User: My target is a cryptochrome/photolyase family protein from Chryseobacterium, possibly just one domain of it.

Target sequence: MAKTVKHTAQLIFPHQLFEDTDYLDKSQPVFLIEEFLFFRQYSFHQQKIAFHRATMKFYENELKKAGFEVEYIESSSKFSDIRNLILKLEKENFTTIK

Starting minibinder, 82 residues: SRREEVKRLYAEIMEELKDDPELQRLVKKLVRKMRKLPEFDEDDIFILLSVVLFAAKRKSPDLKDFLEELISILDKMEKARQ

Predicted structure:
């Protein structure tokens, strides 16, 4: 089979962990982002952060088992800030971000 | 409302798990614990139940361990309040 060209970055933020994934294209990579502002609001709530991270890591694993290519972006990464993430994706030649 | 969406997701999960009373019990326990803690609101419960339903529909073998991990985190939050 011909290898699919990667041109669309499919972003999932902490409030977008949906049960129905039919809107996602399995031929294009998914980026699961510990979005900086979402995680910063809990900066003094260690166990609440742990709860949300555990849920997102489980969702990552379930997406991978469903056949998605997933890149996980931790809140400690500068790419958890959408401004830096967009620059990264442009540098990697993504032409569509959805 | 978000409360109504939570009710819908919960009902769908219980139907998906109708043959697994242990998983049903764990989901019930998890939601009950979240509602007792001021750190969580209906948006948080909605996000959690959306992930649970996704995994339940796929019959994920990892769902039980995930629910137990979250319950353990909530138990720590309960202890920290004492």
């Amino acid at each position: 089979m011909a290898k699919t060209v990667k041109h669309t970055a499919q972003l999932i933020f902490p409030h977008q962990l949906f049960e129905d994934t039919d809107y996602l294209d399995k031929s294009q990579p998914v980026f699961l982002i510990e979005e900086f502002l979402f995680f910063r609001q809990y900066s003094f709530h260690q166990q609440k952060i742990a709860f949300h991270r555990a849920t997102m890591k489980f969702y990552e694993n379930e997406l991978k088992k469903a056949g998605f290519e997933v890149e996980y972006i931790e809140s400690s990464s500068k790419f958890s800030d959408i401004r830096n993430l967009i620059l990264k994706l442009e540098k990697e030649n993504f032409t569509t971000i959805k | 409302s978000r409360r109504e969406e939570v009710k819908r997701l919960y009902a769908e999960i219980m139907e998906e798990l109708k043959d697994d009373p242990e998983l049903q019990r764990l989901v019930k326990k998890l939601v009950r614990k979240m509602r007792k803690l001021p750190e969580f609101d209906e948006d948080d419960i909605f996000i959690l139940l959306s992930v649970v339903l996704f995994a339940a529909k796929r019959k994920s073998p990892d769902l039980k361990d995930f629910l137990e991990e979250l319950i353990s985190i909530l138990d720590k939050m309960e202890k920290a309040r004492q």

How does the design sit on it?

Reply: Mainly through helices 3 and 4. Binder M34, F40, L48, L70, I73 and L74 surround target F51, while binder V51 and F66 rest against target T55 and F58. Helix 3 also follows the target loop around H15 to T21, and binder F54 reaches between that loop and helical Y59, E62 and L63. Salt bridges join binder D44 to target K48 and binder D62 to target K65.

All structures and outcomes here are a model's predictions, plausible but untested by experiment.

User: How would binding shift if the binder took on S50→N?

Reply: It is predicted to strengthen. In helix 3, serine only grazes target L17, F18 and E19. Asparagine lies against F18 and E19 and hydrogen-bonds to the E19 backbone, and binder K57 now meets E19 too. The amide seems to have the reach to secure this loop. This candidate becomes the baseline, the best design so far, on which further mutations are made.

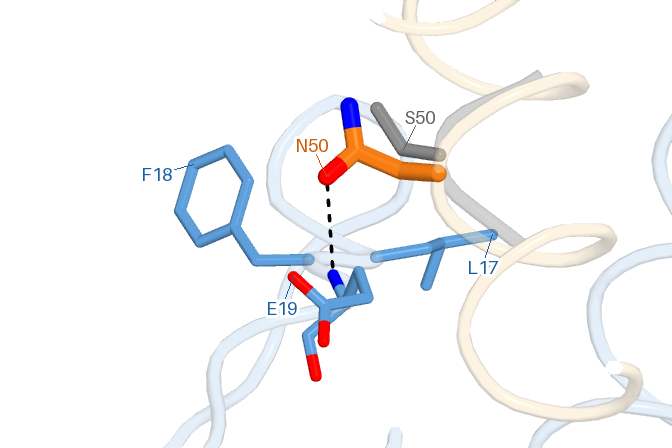
Binder S50→N beside target L17, F18 and E19, with the old side chain gray, the new one orange and target residues blue. Each close-up shows one of several predicted models, with close polar atoms joined by dashes; the text follows the consensus of the predictions, so the two can differ.

User: Do I47→M, F66→L and L70→F together impair binding?

Reply: Yes, predicted binding is badly impaired. Binder M47 leaves target L17 for P14, F38 and H52, keeping H15. In helix 4, the smaller L66 loses target T55, while the larger F70 spreads from F51 onto A54 and T55. Redistributing bulk may upset the fit, though no single mutation can be blamed. The baseline stays.

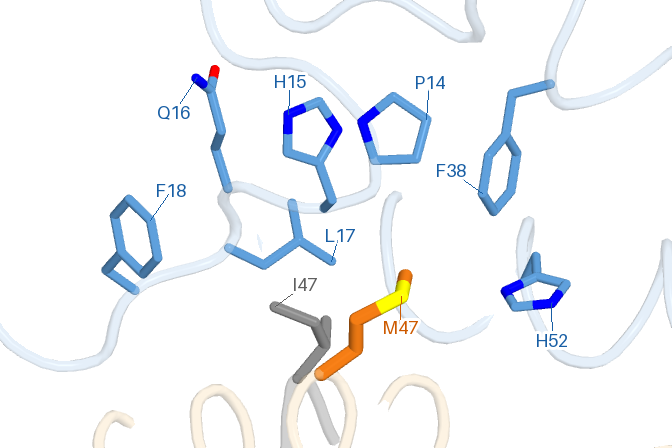
Binder I47→M among target P14, H15, L17, F38 and H52.

User: Would you expect F54→D to destabilise the complex?

Reply: Yes, it is likely destabilised severely. The binder's phenylalanine spans target E19, T21, Y59, E62 and L63, whereas aspartate just brushes T21. Binder N50 also loses its backbone hydrogen bond. The likely cost is a vacated packing site, worsened by a negative charge near two target glutamates.

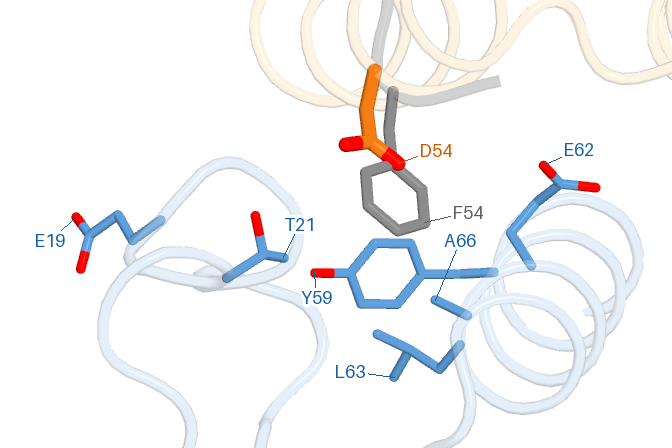
Binder F54→D with target E19, T21, Y59, E62 and L63.

User: If we make I47→N, L53→M and D62→E, do we lose affinity?

Reply: Yes, predicted affinity falls. Binder N47 adds hydrogen bonds to the backbone of target P14, Q16 and L17. Binder M53 still touches target E19, and binder E62 keeps the salt bridge to target K65, along with an awkward proximity to the target's own E62. Binder K57 slips off E19, but the contacts offer no clear explanation.

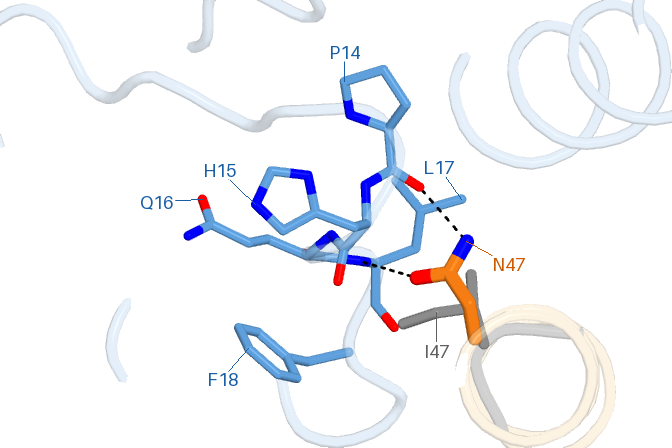
Binder I47→N beside target P14, H15, Q16 and L17.

User: Should I expect A80→Q to boost binding?

Reply: No, expect essentially no change. Near the end of binder helix 4, alanine has no steady target contact and glutamine merely skims target Q47, probably too peripheral to matter. The baseline still carries only S50→N.

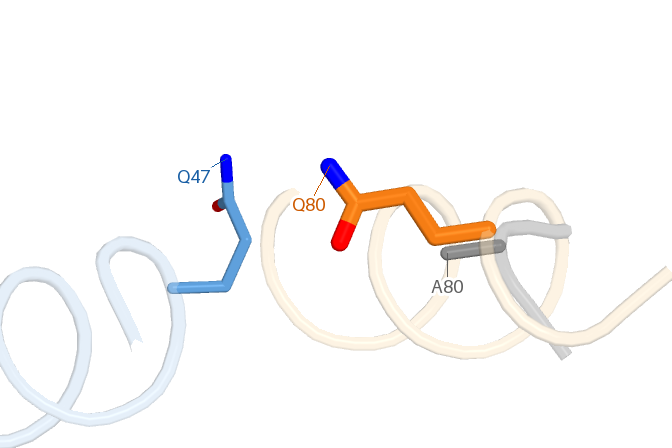
Binder A80→Q near target Q47.

User: Is the candidate with I47→Y, F54→S and K76→H predicted to give tighter binding, and so worth synthesizing?

Reply: No, it is predicted to bind worse. Binder Y47 covers more of the target loop and hydrogen-bonds to the H15 backbone, but S54 retains only E19 of the phenylalanine's partners, and H76 draws back from target Q47. Given the aspartate result, losing the ring at 54 is the leading suspect.

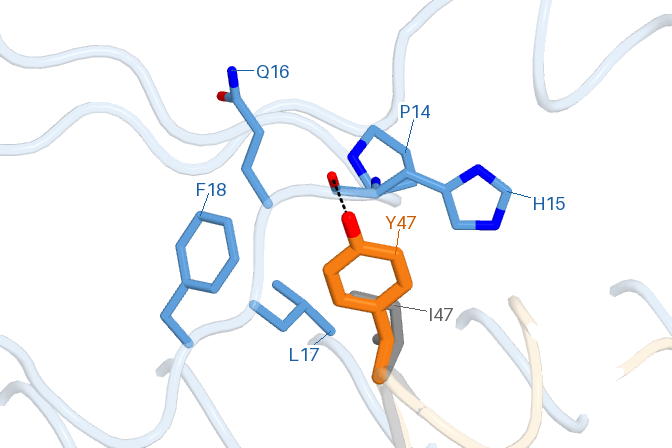
Binder I47→Y along target H15, Q16, L17 and F18.

User: How would binding respond to I47→T alone?

Reply: It is not expected to shift. Threonine, branched like isoleucine but smaller and more polar, keeps target L17 and gives up H15. That H15 contact appears dispensable, but with no gain the baseline stands.

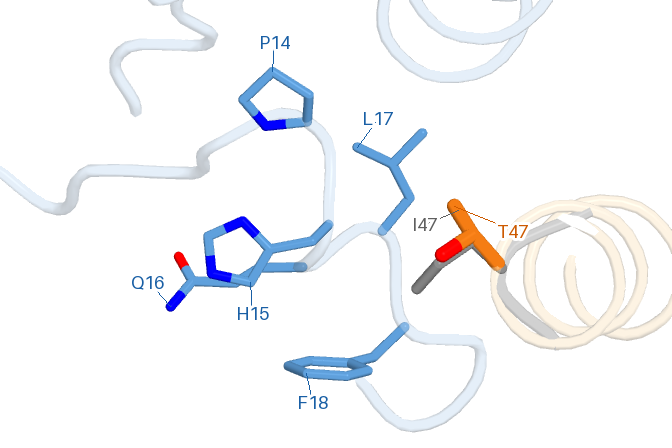
Binder I47→T next to target H15 and L17.

User: Does E12→R impair binding?

Reply: No, predicted binding is left intact, though no better. The glutamate in binder helix 1 has no steady partner on the target. Arginine forms a salt bridge with target E19, but binder K57 loses its contact there, so one basic residue may simply replace another.

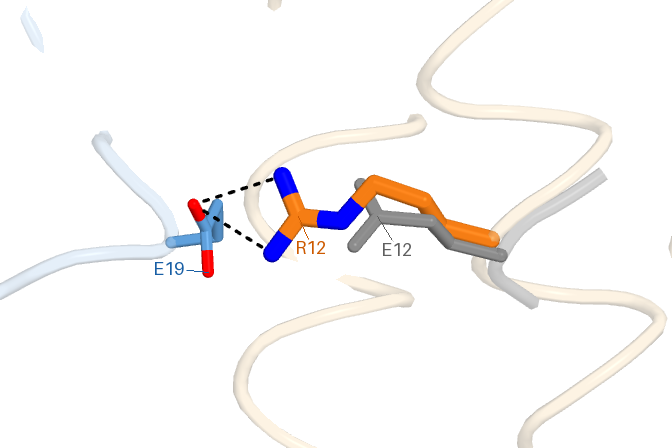
Binder E12→R near target E19.

User: Would F66→Y destabilise the complex?

Reply: No, stability likely stays about the same. The binder's ring still lies against target T55 and F58, and the new hydroxyl hydrogen-bonds to T55. That bond may only repay the cost of taking the hydroxyl out of water.

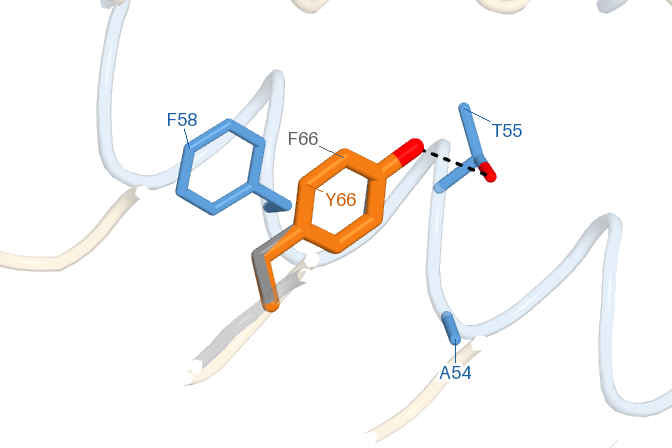
Binder F66→Y with target A54, T55 and F58.

User: Do we lose affinity with R8→A, L53→M and F54→L?

Reply: Yes, it is expected to fall. Binder position 8 has no steady target contact either way, and M53 stays on target E19. L54 holds target E19 and Y59 but loses T21, E62 and L63. This suggests that hydrophobicity without the ring's breadth is insufficient, although L53→M could also contribute.

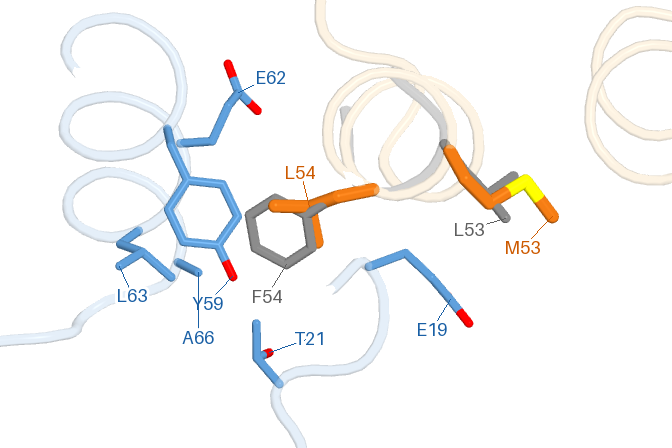
Binder F54→L and L53→M with target E19, T21, Y59, E62 and L63.

User: Should I expect a boost from L48→Q?

Reply: No, expect about the same binding. This helix 3 glutamine preserves leucine's contact with target F51 and adds a hydrogen bond to T55, while binder L30 closes in on F51. The new bond perhaps just offsets the loss of hydrophobic character.

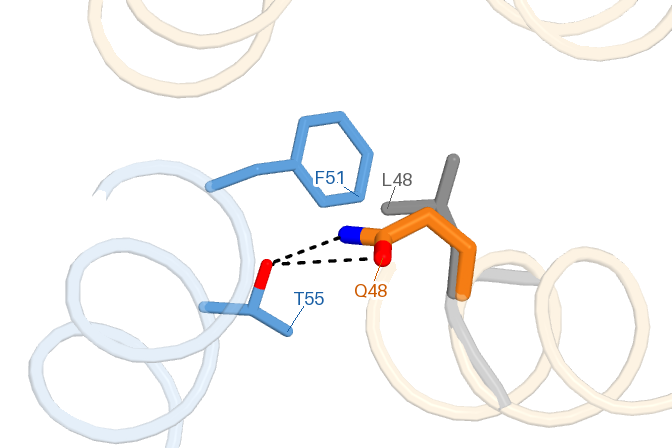
Binder L48→Q beside target F51 and T55.

User: Is combining L30→I, I47→E and F66→Y worth a synthesis?

Reply: Probably not, as predicted binding looks unchanged. In binder helix 2, I30 gives up a faint contact with target F51. Binder E47 hydrogen-bonds to the backbone of target H15 and Q16, and Y66 again bonds to T55. The extra polar contacts bring no net benefit, so the baseline remains the S50→N design.

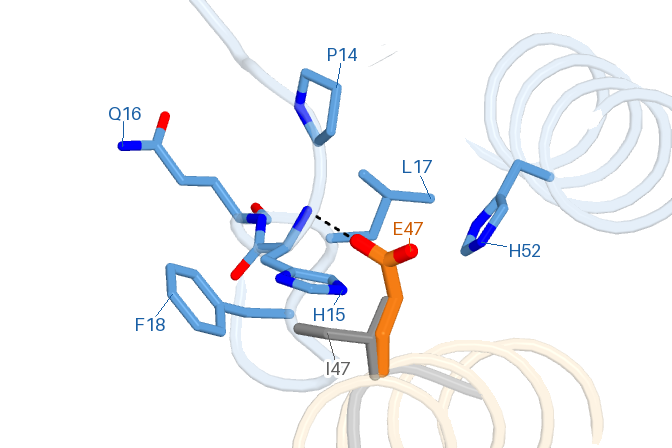
Binder I47→E beside target H15, Q16 and L17.

User: What happens to binding with A55→G, E69→R and A80→Q?

Reply: It is expected to strengthen. Binder G55 loses alanine's contact with target E62 and only grazes F58, R69 gives up a slight touch on target A54, and Q80 skims Q47. Meanwhile binder R58 trades its hydrogen bond to the target K65 backbone for a salt bridge with E62. That bridge also appears in candidates predicted to be weaker, so it hardly explains the gain. A80→Q is neutral alone, which points toward the other two or the combination. All three join S50→N in the new baseline.

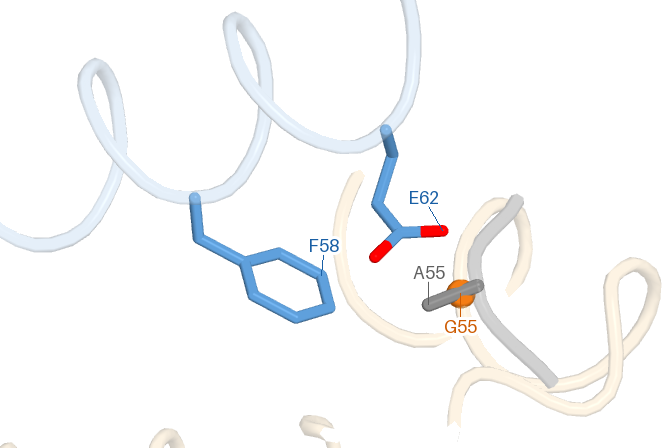
Binder A55→G with target F58 and E62.

User: Do D44→Q, N50→Y and L70→M impair binding?

Reply: Yes, the predicted impairment is severe. Binder Q44 forfeits the salt bridge with target K48 and turns to H52. Y50 touches more of the target, but its backbone hydrogen bond goes to F18 instead of E19, and binder K57 loses its salt bridge with E19. M70 extends onto target A54 and T55. Lost charge pairs and added bulk are both plausible causes.

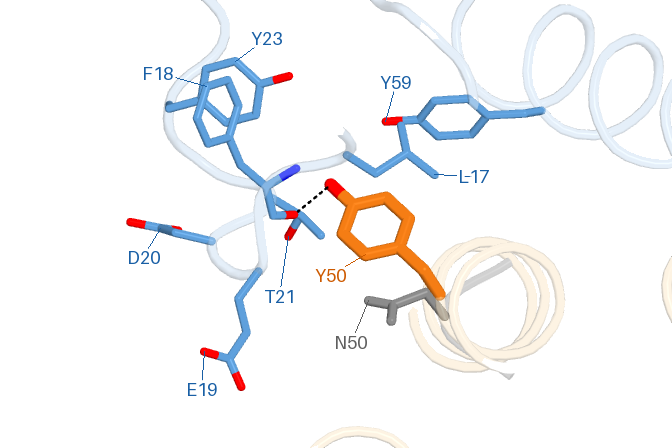
Binder N50→Y among target L17, F18, E19 and Y59.

User: Would you expect N50→W by itself to destabilise the complex?

Reply: Yes, it is likely destabilised greatly. Tryptophan leans on target L17 and F18 but loses E19, including the backbone hydrogen bond. Together with the serine and tyrosine results, this suggests that binder position 50 needs a compact side chain able to reach that backbone.

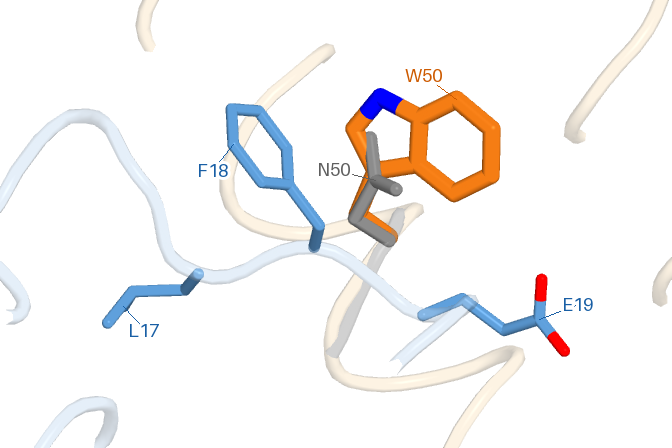
Binder N50→W beside target L17, F18 and E19.

User: If we make D44→E, K57→V and I73→T, is affinity lost?

Reply: Yes, modelled affinity drops. Binder E44 keeps the salt bridge with target K48 and adds hydrogen bonds to Y42 and H52. However, uncharged V57 cannot pair with target E19, and the smaller T73 loses target A50. Those losses may outweigh the additions, but their effects cannot be separated.

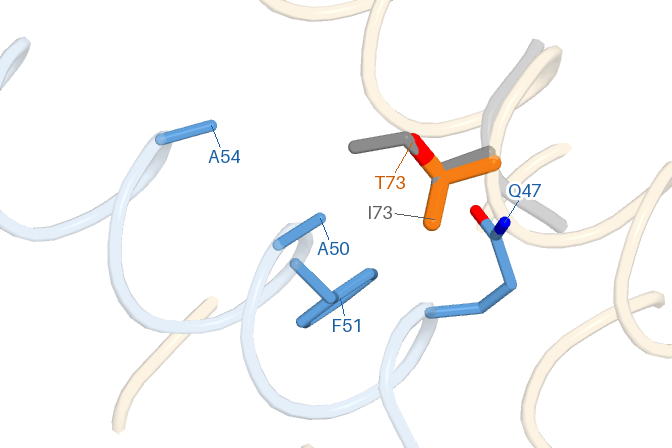
Binder I73→T with target Q47, A50 and F51.

User: Should L53→M, R58→N and F66→A boost binding?

Reply: No, expect a decline. Binder M53 stays on target E19, but N58 loses arginine's salt bridge with target E62 and its contacts with K65 and A66. Binder A66 keeps target F58 but no longer reaches T55. Both shortened side chains plausibly contribute, and L53→M never appears alone. The baseline is unchanged.

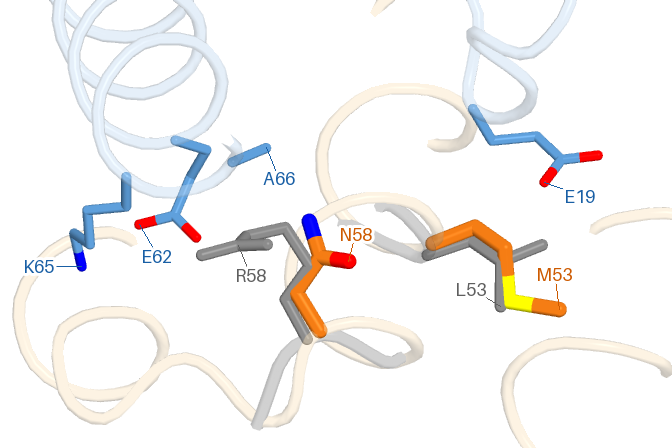
Binder R58→N and L53→M with target E19, E62, K65 and A66.

User: Which design comes out best overall?

Reply: The one carrying S50→N, A55→G, E69→R and A80→Q. It is predicted to bind better than the start, with a confidently modelled interface.

Final sequence: SRREEVKRLYAEIMEELKDDPELQRLVKKLVRKMRKLPEFDEDDIFILLNVVLFGAKRKSPDLKDFLERLISILDKMEKQRQ

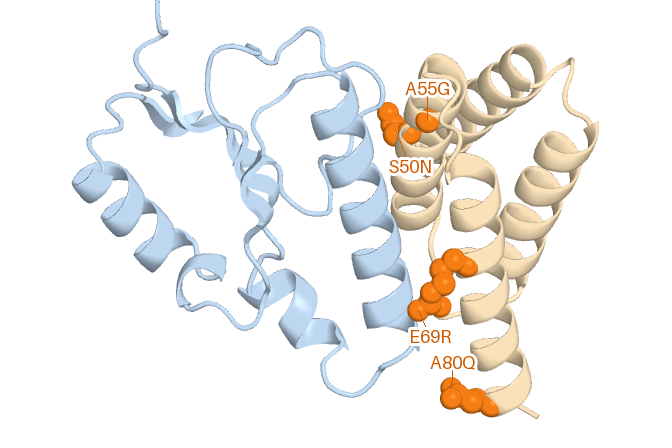
The whole final complex, with the target pale blue, the binder pale orange and side chains that differ from the start as orange spheres.

User: What does this target want from a binder?

Reply: The predictions favor two side chains on helix 3 most clearly: a broad aromatic at 54, filling the space between the target's loop and Y59, E62 and L63, and asparagine at 50, bonding to the target E19 backbone.

The favored design also keeps hydrophobic residues around target F51, with V51 and an aromatic at binder position 66 covering target T55 and F58. Binder D44, K57, R58 and D62 pair with target K48, E19, E62 and K65 respectively. Evidence for these charge pairs is less direct, since they are mutated only in combinations.

Binder positions 12, 47, 48 and 80 tolerate some polar substitutions, but extra hydrogen bonds or salt bridges alone do not guarantee a predicted gain. Avoid small or acidic residues at 54 and large aromatics at 50, and be wary of replacing L70 or shrinking F66, changes seen only in candidates predicted to bind worse.